A nanobody against an XRE-family HTH regulator: mutations worked through one at a time

The target is a DNA-binding transcriptional regulator, an XRE-family HTH domain from Bacillales. The binder is a nanobody, and residues in both chains are numbered sequentially from the first one shown.

Target sequence: MGTAIKGNVDRLLKEKGWTRYRLSKESGVSMTVIYSLDKKESGPTADTLVKMADALGSTVDALVR
Starting binder sequence: QVQLVESGGGLVQPGGRLRLSCAASGFTDNDYVMQWYRQSPGTERELVAAISPSGSDTDYGDSVKGRFTISRDNAKTTVYLEMNSLKPEDTATYYCSAAYGFSSYWGRGTQVTVSS

Modelled complex:
């Protein structure tokens, strides 16, 4: 779960020309969470996933699949 | 070539303090998020703190909030971690890391040991 989320987030960031820091600002998700997507034993919270998806103009499904 | 060099680690007593430094060189500008990580043997590397390129935004891992402060001096291309009220649980190798675009750069680490 966690590794798929990092990969999907990075892909969407590249498509938008955004940095991870910009995702943090646009989503309201902390830098520590954004820069730790690949290092957590479990994935981000549902609230975090919603915030990232909304900022990226995408869906939670697109982030987790 | 990018280089990150940590310093300031050492042996301290519980309740003590240390200041770690991370000198950065080889970047063409200061547009990178700087991070401190730590790792104890047998554990995953843990993100401790992060600071925005300008220094205006900071964030911390839950285990260090209120005790550690990250800061940066872009004129010296150096990032600091002020560690107060140190506990044995803070014993680890501390690494600085820079996130520049989608690239990550890492220092070699500096050892912090908190023991009586």
């Amino acid at each position: 779960m966690g590794t798929a989320i990092k990969g999907n987030v990075d892909r969407l960031l590249k498509e938008k020309g955004w940095t991870r820091y910009r995702l943090s600002k646009e989503s309201g998700v902390s830098m520590t969470v954004i820069y730790s997507l690949d290092k957590k034993e479990s994935g981000p919270t549902a609230d975090t996933l919603v915030k990232m998806a909304d900022a990226l103009g995408s869906t939670v499904d697109a982030l987790v699949r | 070539q990018v280089q990150l060099v940590e310093s300031g680690g050492g042996l301290v007593q519980p309740g003590g303090r240390l200041r770690l430094s991370c000198a950065a060189s080889g970047f063409t500008d200061n547009d990178y998020v700087m991070q401190w990580y730590r790792q104890s043997p047998g554990t995953e590397r843990e993100l401790v703190a992060a600071i925005s390129p300008s220094g205006s935004d900071t964030d911390y891992g839950d285990s260090v909030k209120g005790r550690f402060t990250i800061s940066r001096d872009n004129a010296k291309t150096t990032v600091y971690l002020e560690m107060n009220s140190l506990k044995p649980e803070d014993t680890a190798t501390y690494y600085c890391s820079a996130a520049y675009g989608f690239s990550s750069y890492w220092g070699r680490g500096t050892q912090v040991t908190v023991s009586s």

None of the binders here has been made or tested: structures and binding effects alike are computed predictions.

1. Does the Q35I variant enhance binding of the binder to the target? Yes, it is predicted to enhance binding, so I35 enters the template. Position 35 closes CDR1 and faces the target's Y35. Both the old glutamine and the new isoleucine rest against that tyrosine, while the binder's D59 gives up its packing against the target's T32. A likely reason for the gain is that a greasy side chain suits an aromatic neighbor better than a polar amide does.

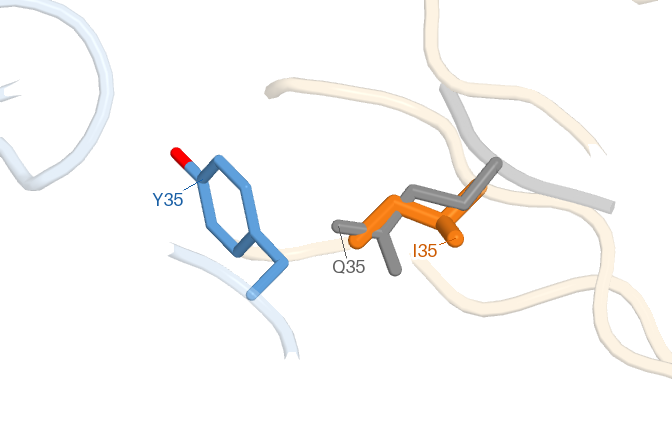
Close-up of Q35I, with the old side chain in gray, the new one in orange and the target's Y35 in blue. Each close-up shows one of several predicted models, with close polar atoms joined by dashes; a bond that most other predictions lack is treated as absent in the text.

2. Would you please tell me where the G101Y variant stands relative to the template in terms of binding the target? About level with it, by prediction, so the template keeps G101. This CDR3 glycine has no lasting contact with the target. The tyrosine that replaces it only grazes the target's T19, and so slight a contact probably adds little.

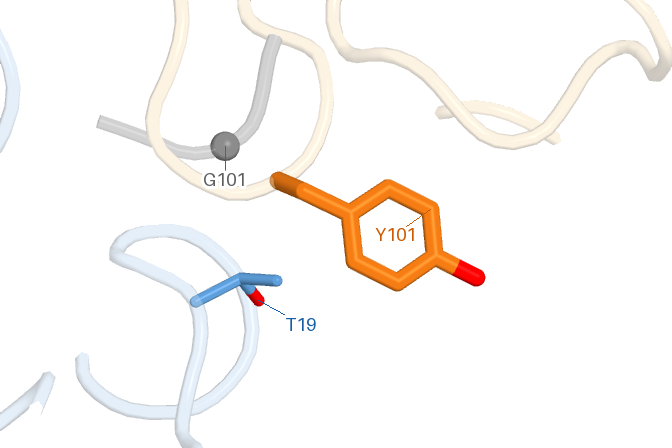
Close-up of G101Y beside the target's T19.

3. Does the I35T and F102W variant sacrifice binding strength? Yes, the model expects strength to be sacrificed, and the template stays as it was. In CDR1, I35 lies against the target's Y35, whereas T35 makes no steady contact. In CDR3, F102 sits on the target's L13 and K14, and W102 shifts to K14 and G17. The loss at position 35 fits threonine being smaller and more polar than isoleucine, but the two mutations are tested together and their shares cannot be separated.

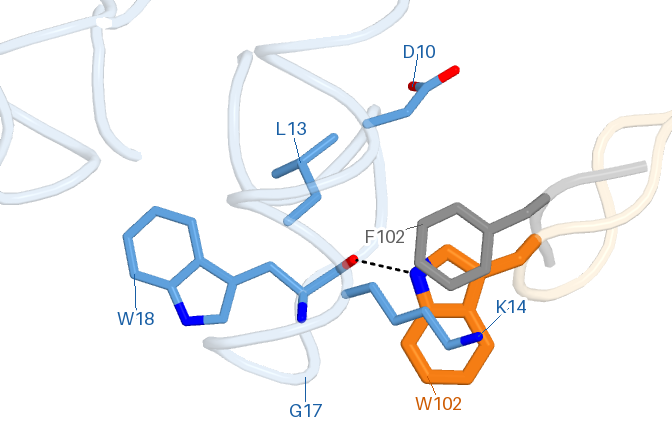
Close-up of F102W with the target's D10, L13, K14, G17 and W18.

4. Is binding better after I35Q, D57S and F102Y, or not? Not; it is predicted to be worse, and the template is kept. Q35 still touches the target's Y35. In CDR2, D57 hydrogen-bonds to the target's Y21, packs against it and forms a salt bridge with K25; S57 has only a faint contact with M31. In CDR3, Y102 leaves L13 and K14 for W18, adding a hydrogen bond to that residue's backbone. Elsewhere, D59 gains packing on T32 and E44 loses its packing on E41. Serine has no charge to offer K25, which may contribute to the loss, though the trio leaves the cause open.

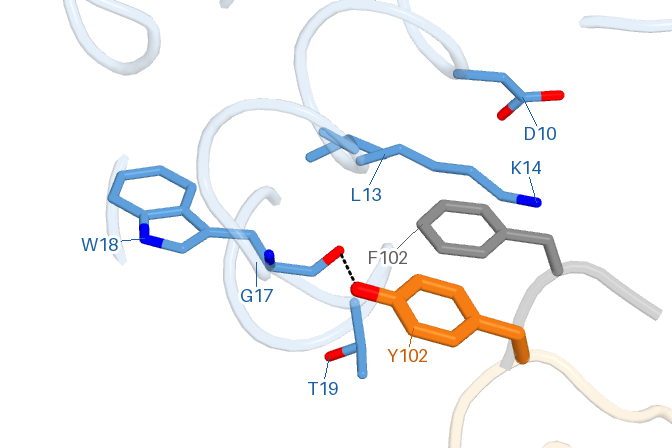
Close-up of F102Y with the target's D10, L13, K14, G17, W18 and T19.

5. Does the A50T, T58A and F102Y variant enhance binding of the binder to the target? No, binding is predicted to be about unaltered, and the template does not change. The two CDR2 mutations leave their surroundings much as they were: position 50 still packs against the target's M31, and position 58 still only brushes it. In CDR3, Y102 exchanges L13 for W18, keeps K14 and hydrogen-bonds to the backbone of W18. The framework residue E44 also moves out of contact with the target's E41, a neighbor of like charge. The contacts do not show whether small effects cancel here or are simply absent.

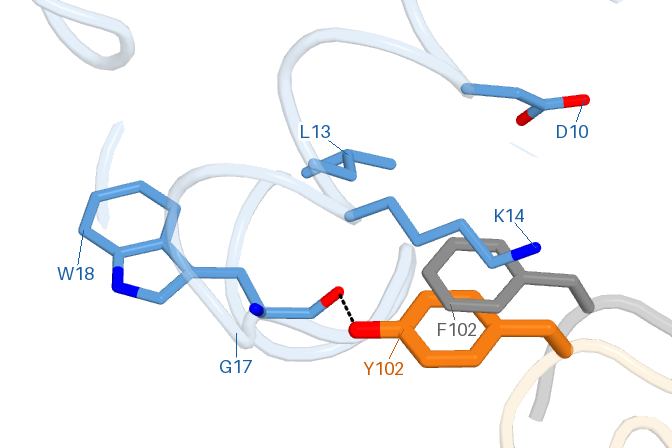
Close-up of F102Y with the target's D10, L13, K14, G17 and W18.

6. Would you please tell me where the S52Y and D59S variant stands relative to the template in terms of binding the target? Far behind it, according to the prediction, so neither mutation is kept. In the template, CDR2 residue S52 sits against the target's Y21, while D59 packs on S30 and M31 and hydrogen-bonds to the backbone of M31. For the variant, the model cannot place the binder reliably, so there are no new contacts to read. The extra bulk at 52 and the lost charge at 59 are both plausible causes, and the pair does not tell them apart.

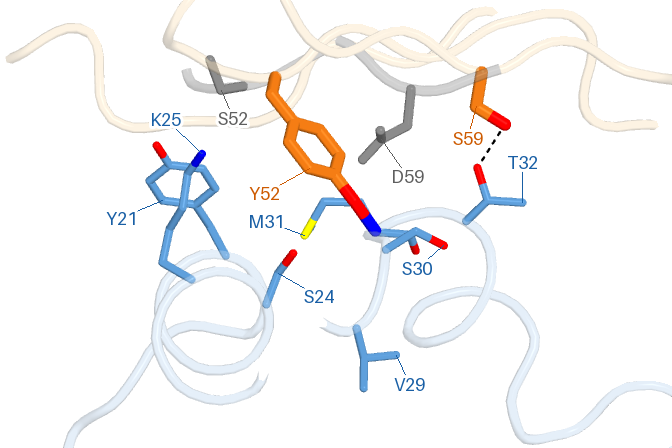
Close-up of S52Y and D59S with the target's Y21, S24, K25, V29, S30, M31 and T32.

7. Does A99D sacrifice binding strength? No, strength is predicted to improve, and D99 joins the template. The CDR3 alanine packs only on the target's Y35. The aspartate keeps that contact, hydrogen-bonds to Y35, and adds both packing and a salt bridge with the target's R20. The gain probably comes from placing a negative charge beside a positive one.

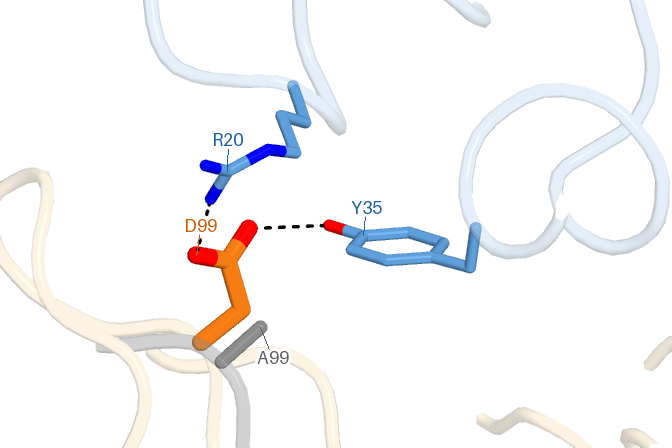
Close-up of A99D with the target's R20 and Y35.

8. Is binding better after D59W, or not? Not; it is predicted to be far worse, and D59 stays. This CDR2 aspartate packs on the target's M31 and hydrogen-bonds to its backbone. With tryptophan there, the model finds no trustworthy placement of the binder, so the new contacts are unknown. Tryptophan is much larger and carries no charge, either of which could be the problem.

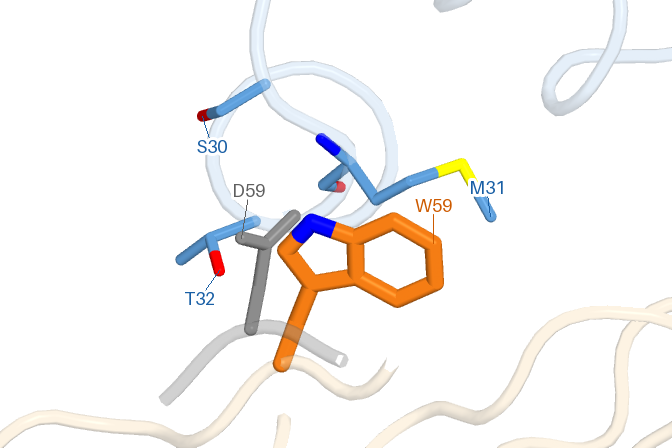
Close-up of D59W with the target's S30, M31 and T32.

9. Does the F102Y variant enhance binding of the binder to the target? No, binding is predicted to be about unaltered, and F102 remains in the template. The mutation is alone this time. The phenylalanine lies on the target's L13 and K14; the tyrosine keeps K14, swaps L13 for W18 and hydrogen-bonds to the backbone of W18. A plausible reading is that the new polar contact roughly pays for the lost greasy one.

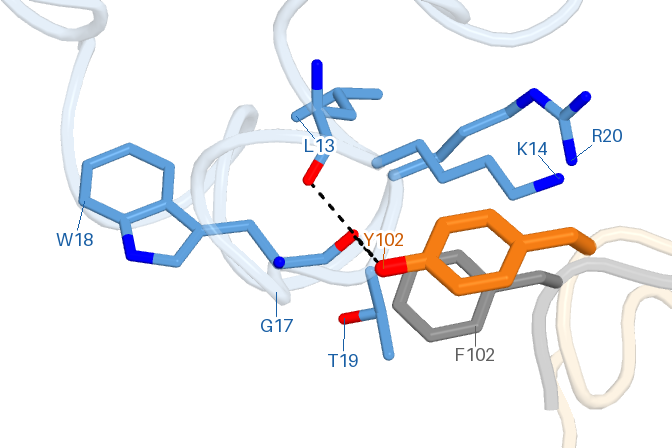
Close-up of F102Y with the target's L13, K14, G17, W18, T19 and R20.

10. Would you please tell me where the P53A and T58Y variant stands relative to the template in terms of binding the target? Ahead of it, by prediction, so both CDR2 mutations are carried forward. The contacts do not explain why. P53 packs on the target's Y21, and A53 touches nothing steadily; Y58 brushes M31 just as T58 does. Nearby, D59 gives up M31, both the packing and the hydrogen bond to its backbone, and hydrogen-bonds to T32 instead. Which mutation helps remains unknown.

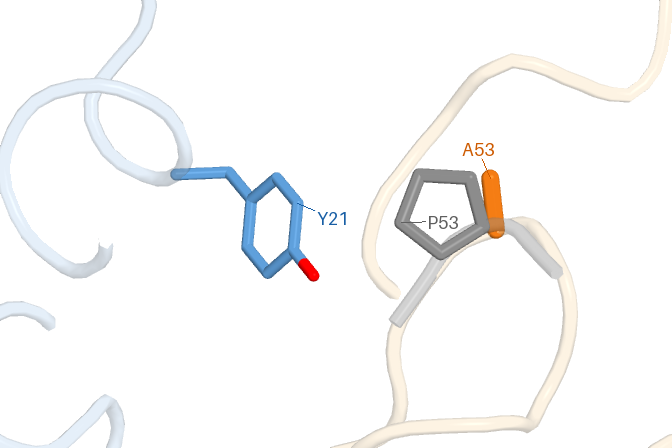
Close-up of P53A beside the target's Y21.

11. Does the D29F, G101Y and F102D variant sacrifice binding strength? No, strength is predicted to improve by a large margin, and all three mutations enter the template. In CDR1, neither D29 nor F29 has a steady contact with the target. In CDR3, G101 only skims T19, whereas Y101 packs on the target's W18 and T19, and its backbone hydrogen-bonds to R20. F102 packs on K14 and G17, whereas D102 forms a salt bridge with K14. The binder's Y100 also gains packing on T19 and D59 on M31, while D99 loses its hydrogen bond to Y35. Pairing opposite charges at K14 is a likely contributor, but the credit belongs to the trio.

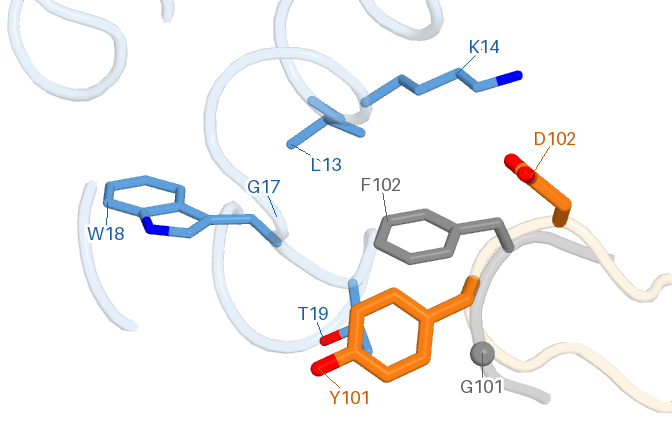
Close-up of G101Y and F102D with the target's L13, K14, G17, W18 and T19.

12. Is binding better after D59P, or not? Not; it is predicted to be far worse, and the template holds. D59 packs on the target's M31 and hydrogen-bonds to T32. P59 packs on both residues but has no such hydrogen bond, and the whole binder shifts. Y37 then loses its hydrogen bond to the backbone of the target's Y35, and E44 loses its contacts with K39 and K40. In return, A50 reaches Y35 and D99 reaches T19, but D62 comes near E41, which has the same charge. Losing the aspartate's polar, charged group probably matters here.

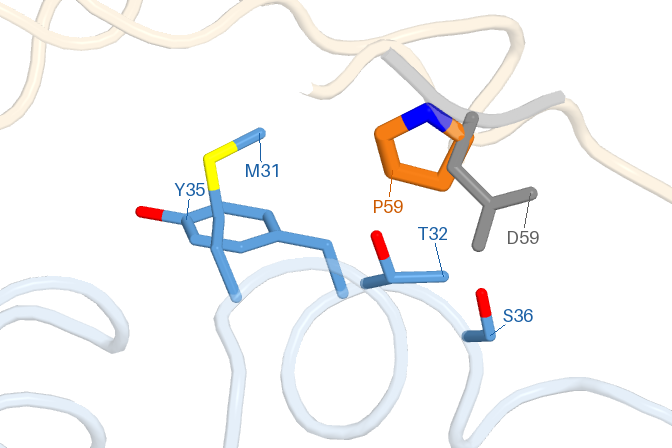
Close-up of D59P, with the old binder laid onto the new pose, and the target's M31, T32, Y35 and S36.

13. Does the S52P and Y58F variant enhance binding of the binder to the target? No, it is predicted to reduce binding greatly, and the template is unchanged. In CDR2, S52 packs on the target's Y21 and Y58 lightly meets M31. The variant gets no dependable pose, so what replaces those contacts is unknown. Proline's rigidity may disturb the loop, but with two mutations at once this stays a guess.

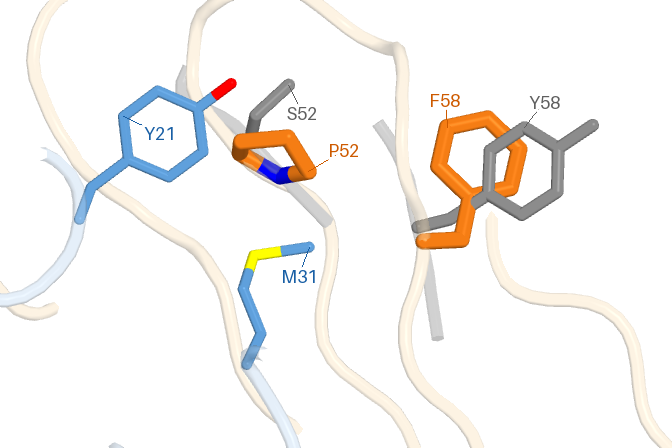
Close-up of S52P and Y58F, laid onto the earlier design's pose, with the target's Y21 and M31.

14. Would you please tell me where the V33P and D99N variant stands relative to the template in terms of binding the target? Far behind it, the model predicts, so V33 and D99 stay. V33, in CDR1, packs on the target's Y21 and Y35; D99, in CDR3, packs on Y35 and forms a salt bridge with R20. Again the variant cannot be placed with confidence. Asparagine has no charge with which to hold R20, a likely part of the loss, though the proline's share is unknown.

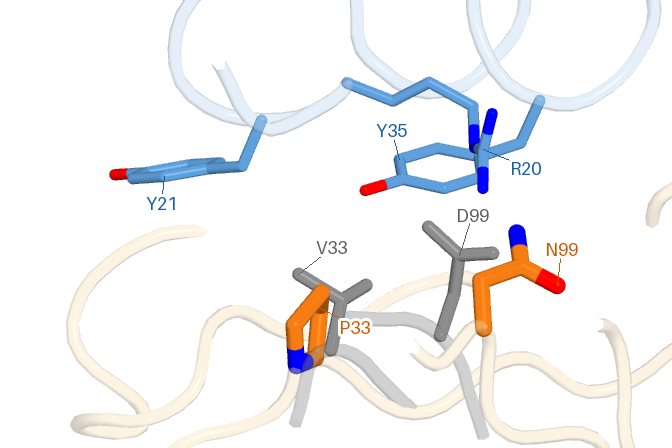
Close-up of V33P and D99N, laid onto the earlier design's pose, with the target's R20, Y21 and Y35.

15. Does D99E sacrifice binding strength? Yes, strength is predicted to be sacrificed, and D99 is retained. E99 keeps the salt bridge with the target's R20 and the packing on Y35. The losses are next door: the backbone of Y101 no longer hydrogen-bonds to R20, and D102 no longer forms its salt bridge with K14. Glutamate has the same charge but is longer, so its size may be what upsets these neighbors.

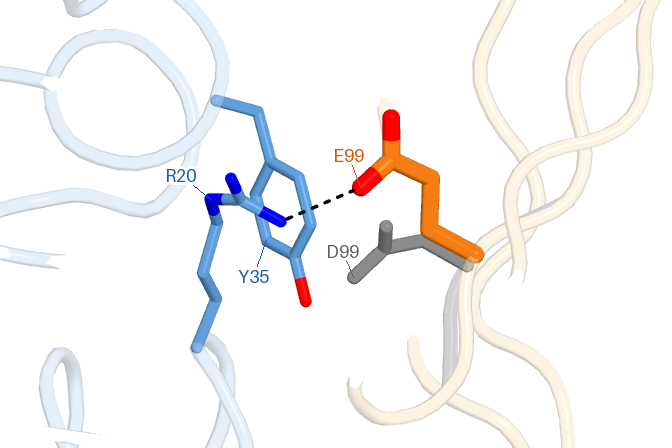
Close-up of D99E with the target's R20 and Y35.

16. Is binding better after Y101I, or not? Not; it is predicted to be far worse, and Y101 stays. The isoleucine still packs on the target's W18 and T19 and adds G17, but the backbone hydrogen bond from position 101 to R20 disappears. D99 gains packing on R20 and a hydrogen bond to Y35, and D102 gains packing on K14, yet these do not make up for the change. Isoleucine lacks tyrosine's aromatic ring, which may count beside W18.

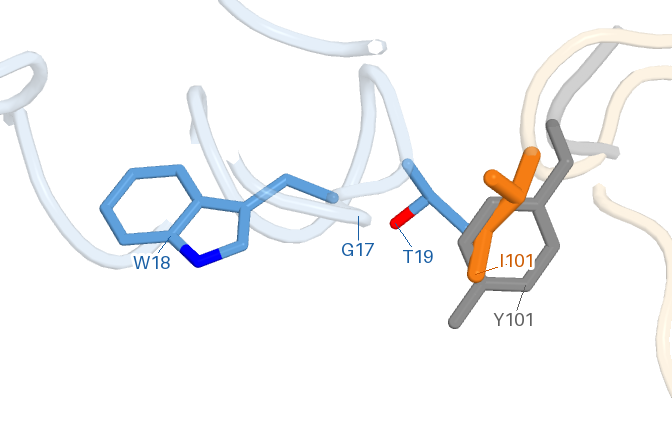
Close-up of Y101I with the target's G17, W18 and T19.

The best design overall is therefore the template set by D29F, G101Y and F102D, which also carries Q35I, A99D, P53A and T58Y. It is predicted to bind far better than the starting binder.

Final binder sequence: QVQLVESGGGLVQPGGRLRLSCAASGFTFNDYVMIWYRQSPGTERELVAAISASGSDYDYGDSVKGRFTISRDNAKTTVYLEMNSLKPEDTATYYCSADYYDSSYWGRGTQVTVSS

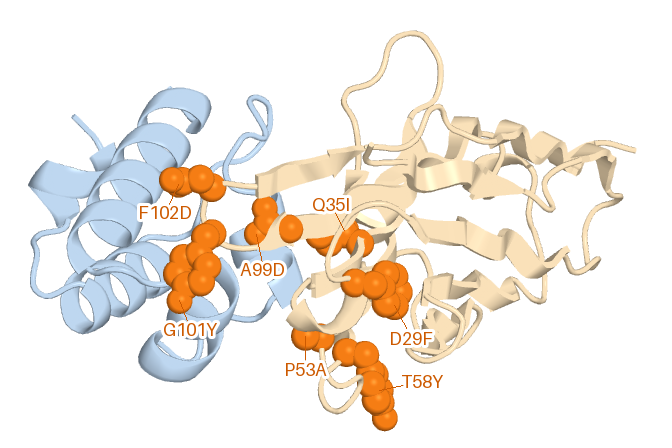
The whole final complex, with the target in pale blue, the binder in pale orange and the side chains that differ from the start as orange spheres.

What does this target want from a binder? The predictions favor a greasy center ringed by well-placed negative charges. At the center is the target's Y35, which suits I35 better than glutamine; threonine also fares worse, though only alongside another mutation. V33 lies on Y21 and Y35, and its one replacement, proline, fails in a pair.

Around this center, the target's basic residues call for acids. D99 answers R20: it is predicted to beat alanine and the longer glutamate in single swaps. D102 answers K14, although its benefit is seen only within a trio; phenylalanine and tyrosine are about equal there. D57 meets K25 and Y21, and its loss is tested only in a group.

D59, beside M31 and T32, looks the least replaceable: tryptophan and proline each cost a great deal alone, and serine does so in a pair. S52 is best left small against Y21, since tyrosine and proline both accompany large predicted losses, each with a second mutation. At 101, tyrosine by W18 and T19 is strongly preferred to isoleucine in the final setting, yet it adds nothing when it replaces glycine alone in an earlier one, so its value seems to depend on its neighbors.

What to avoid, then, is bulk or proline in the CDR2 contacts, and the loss of an acid that faces a basic residue. Contacts alone are an incomplete guide: P53A and T58Y together are predicted to help without any visible reason.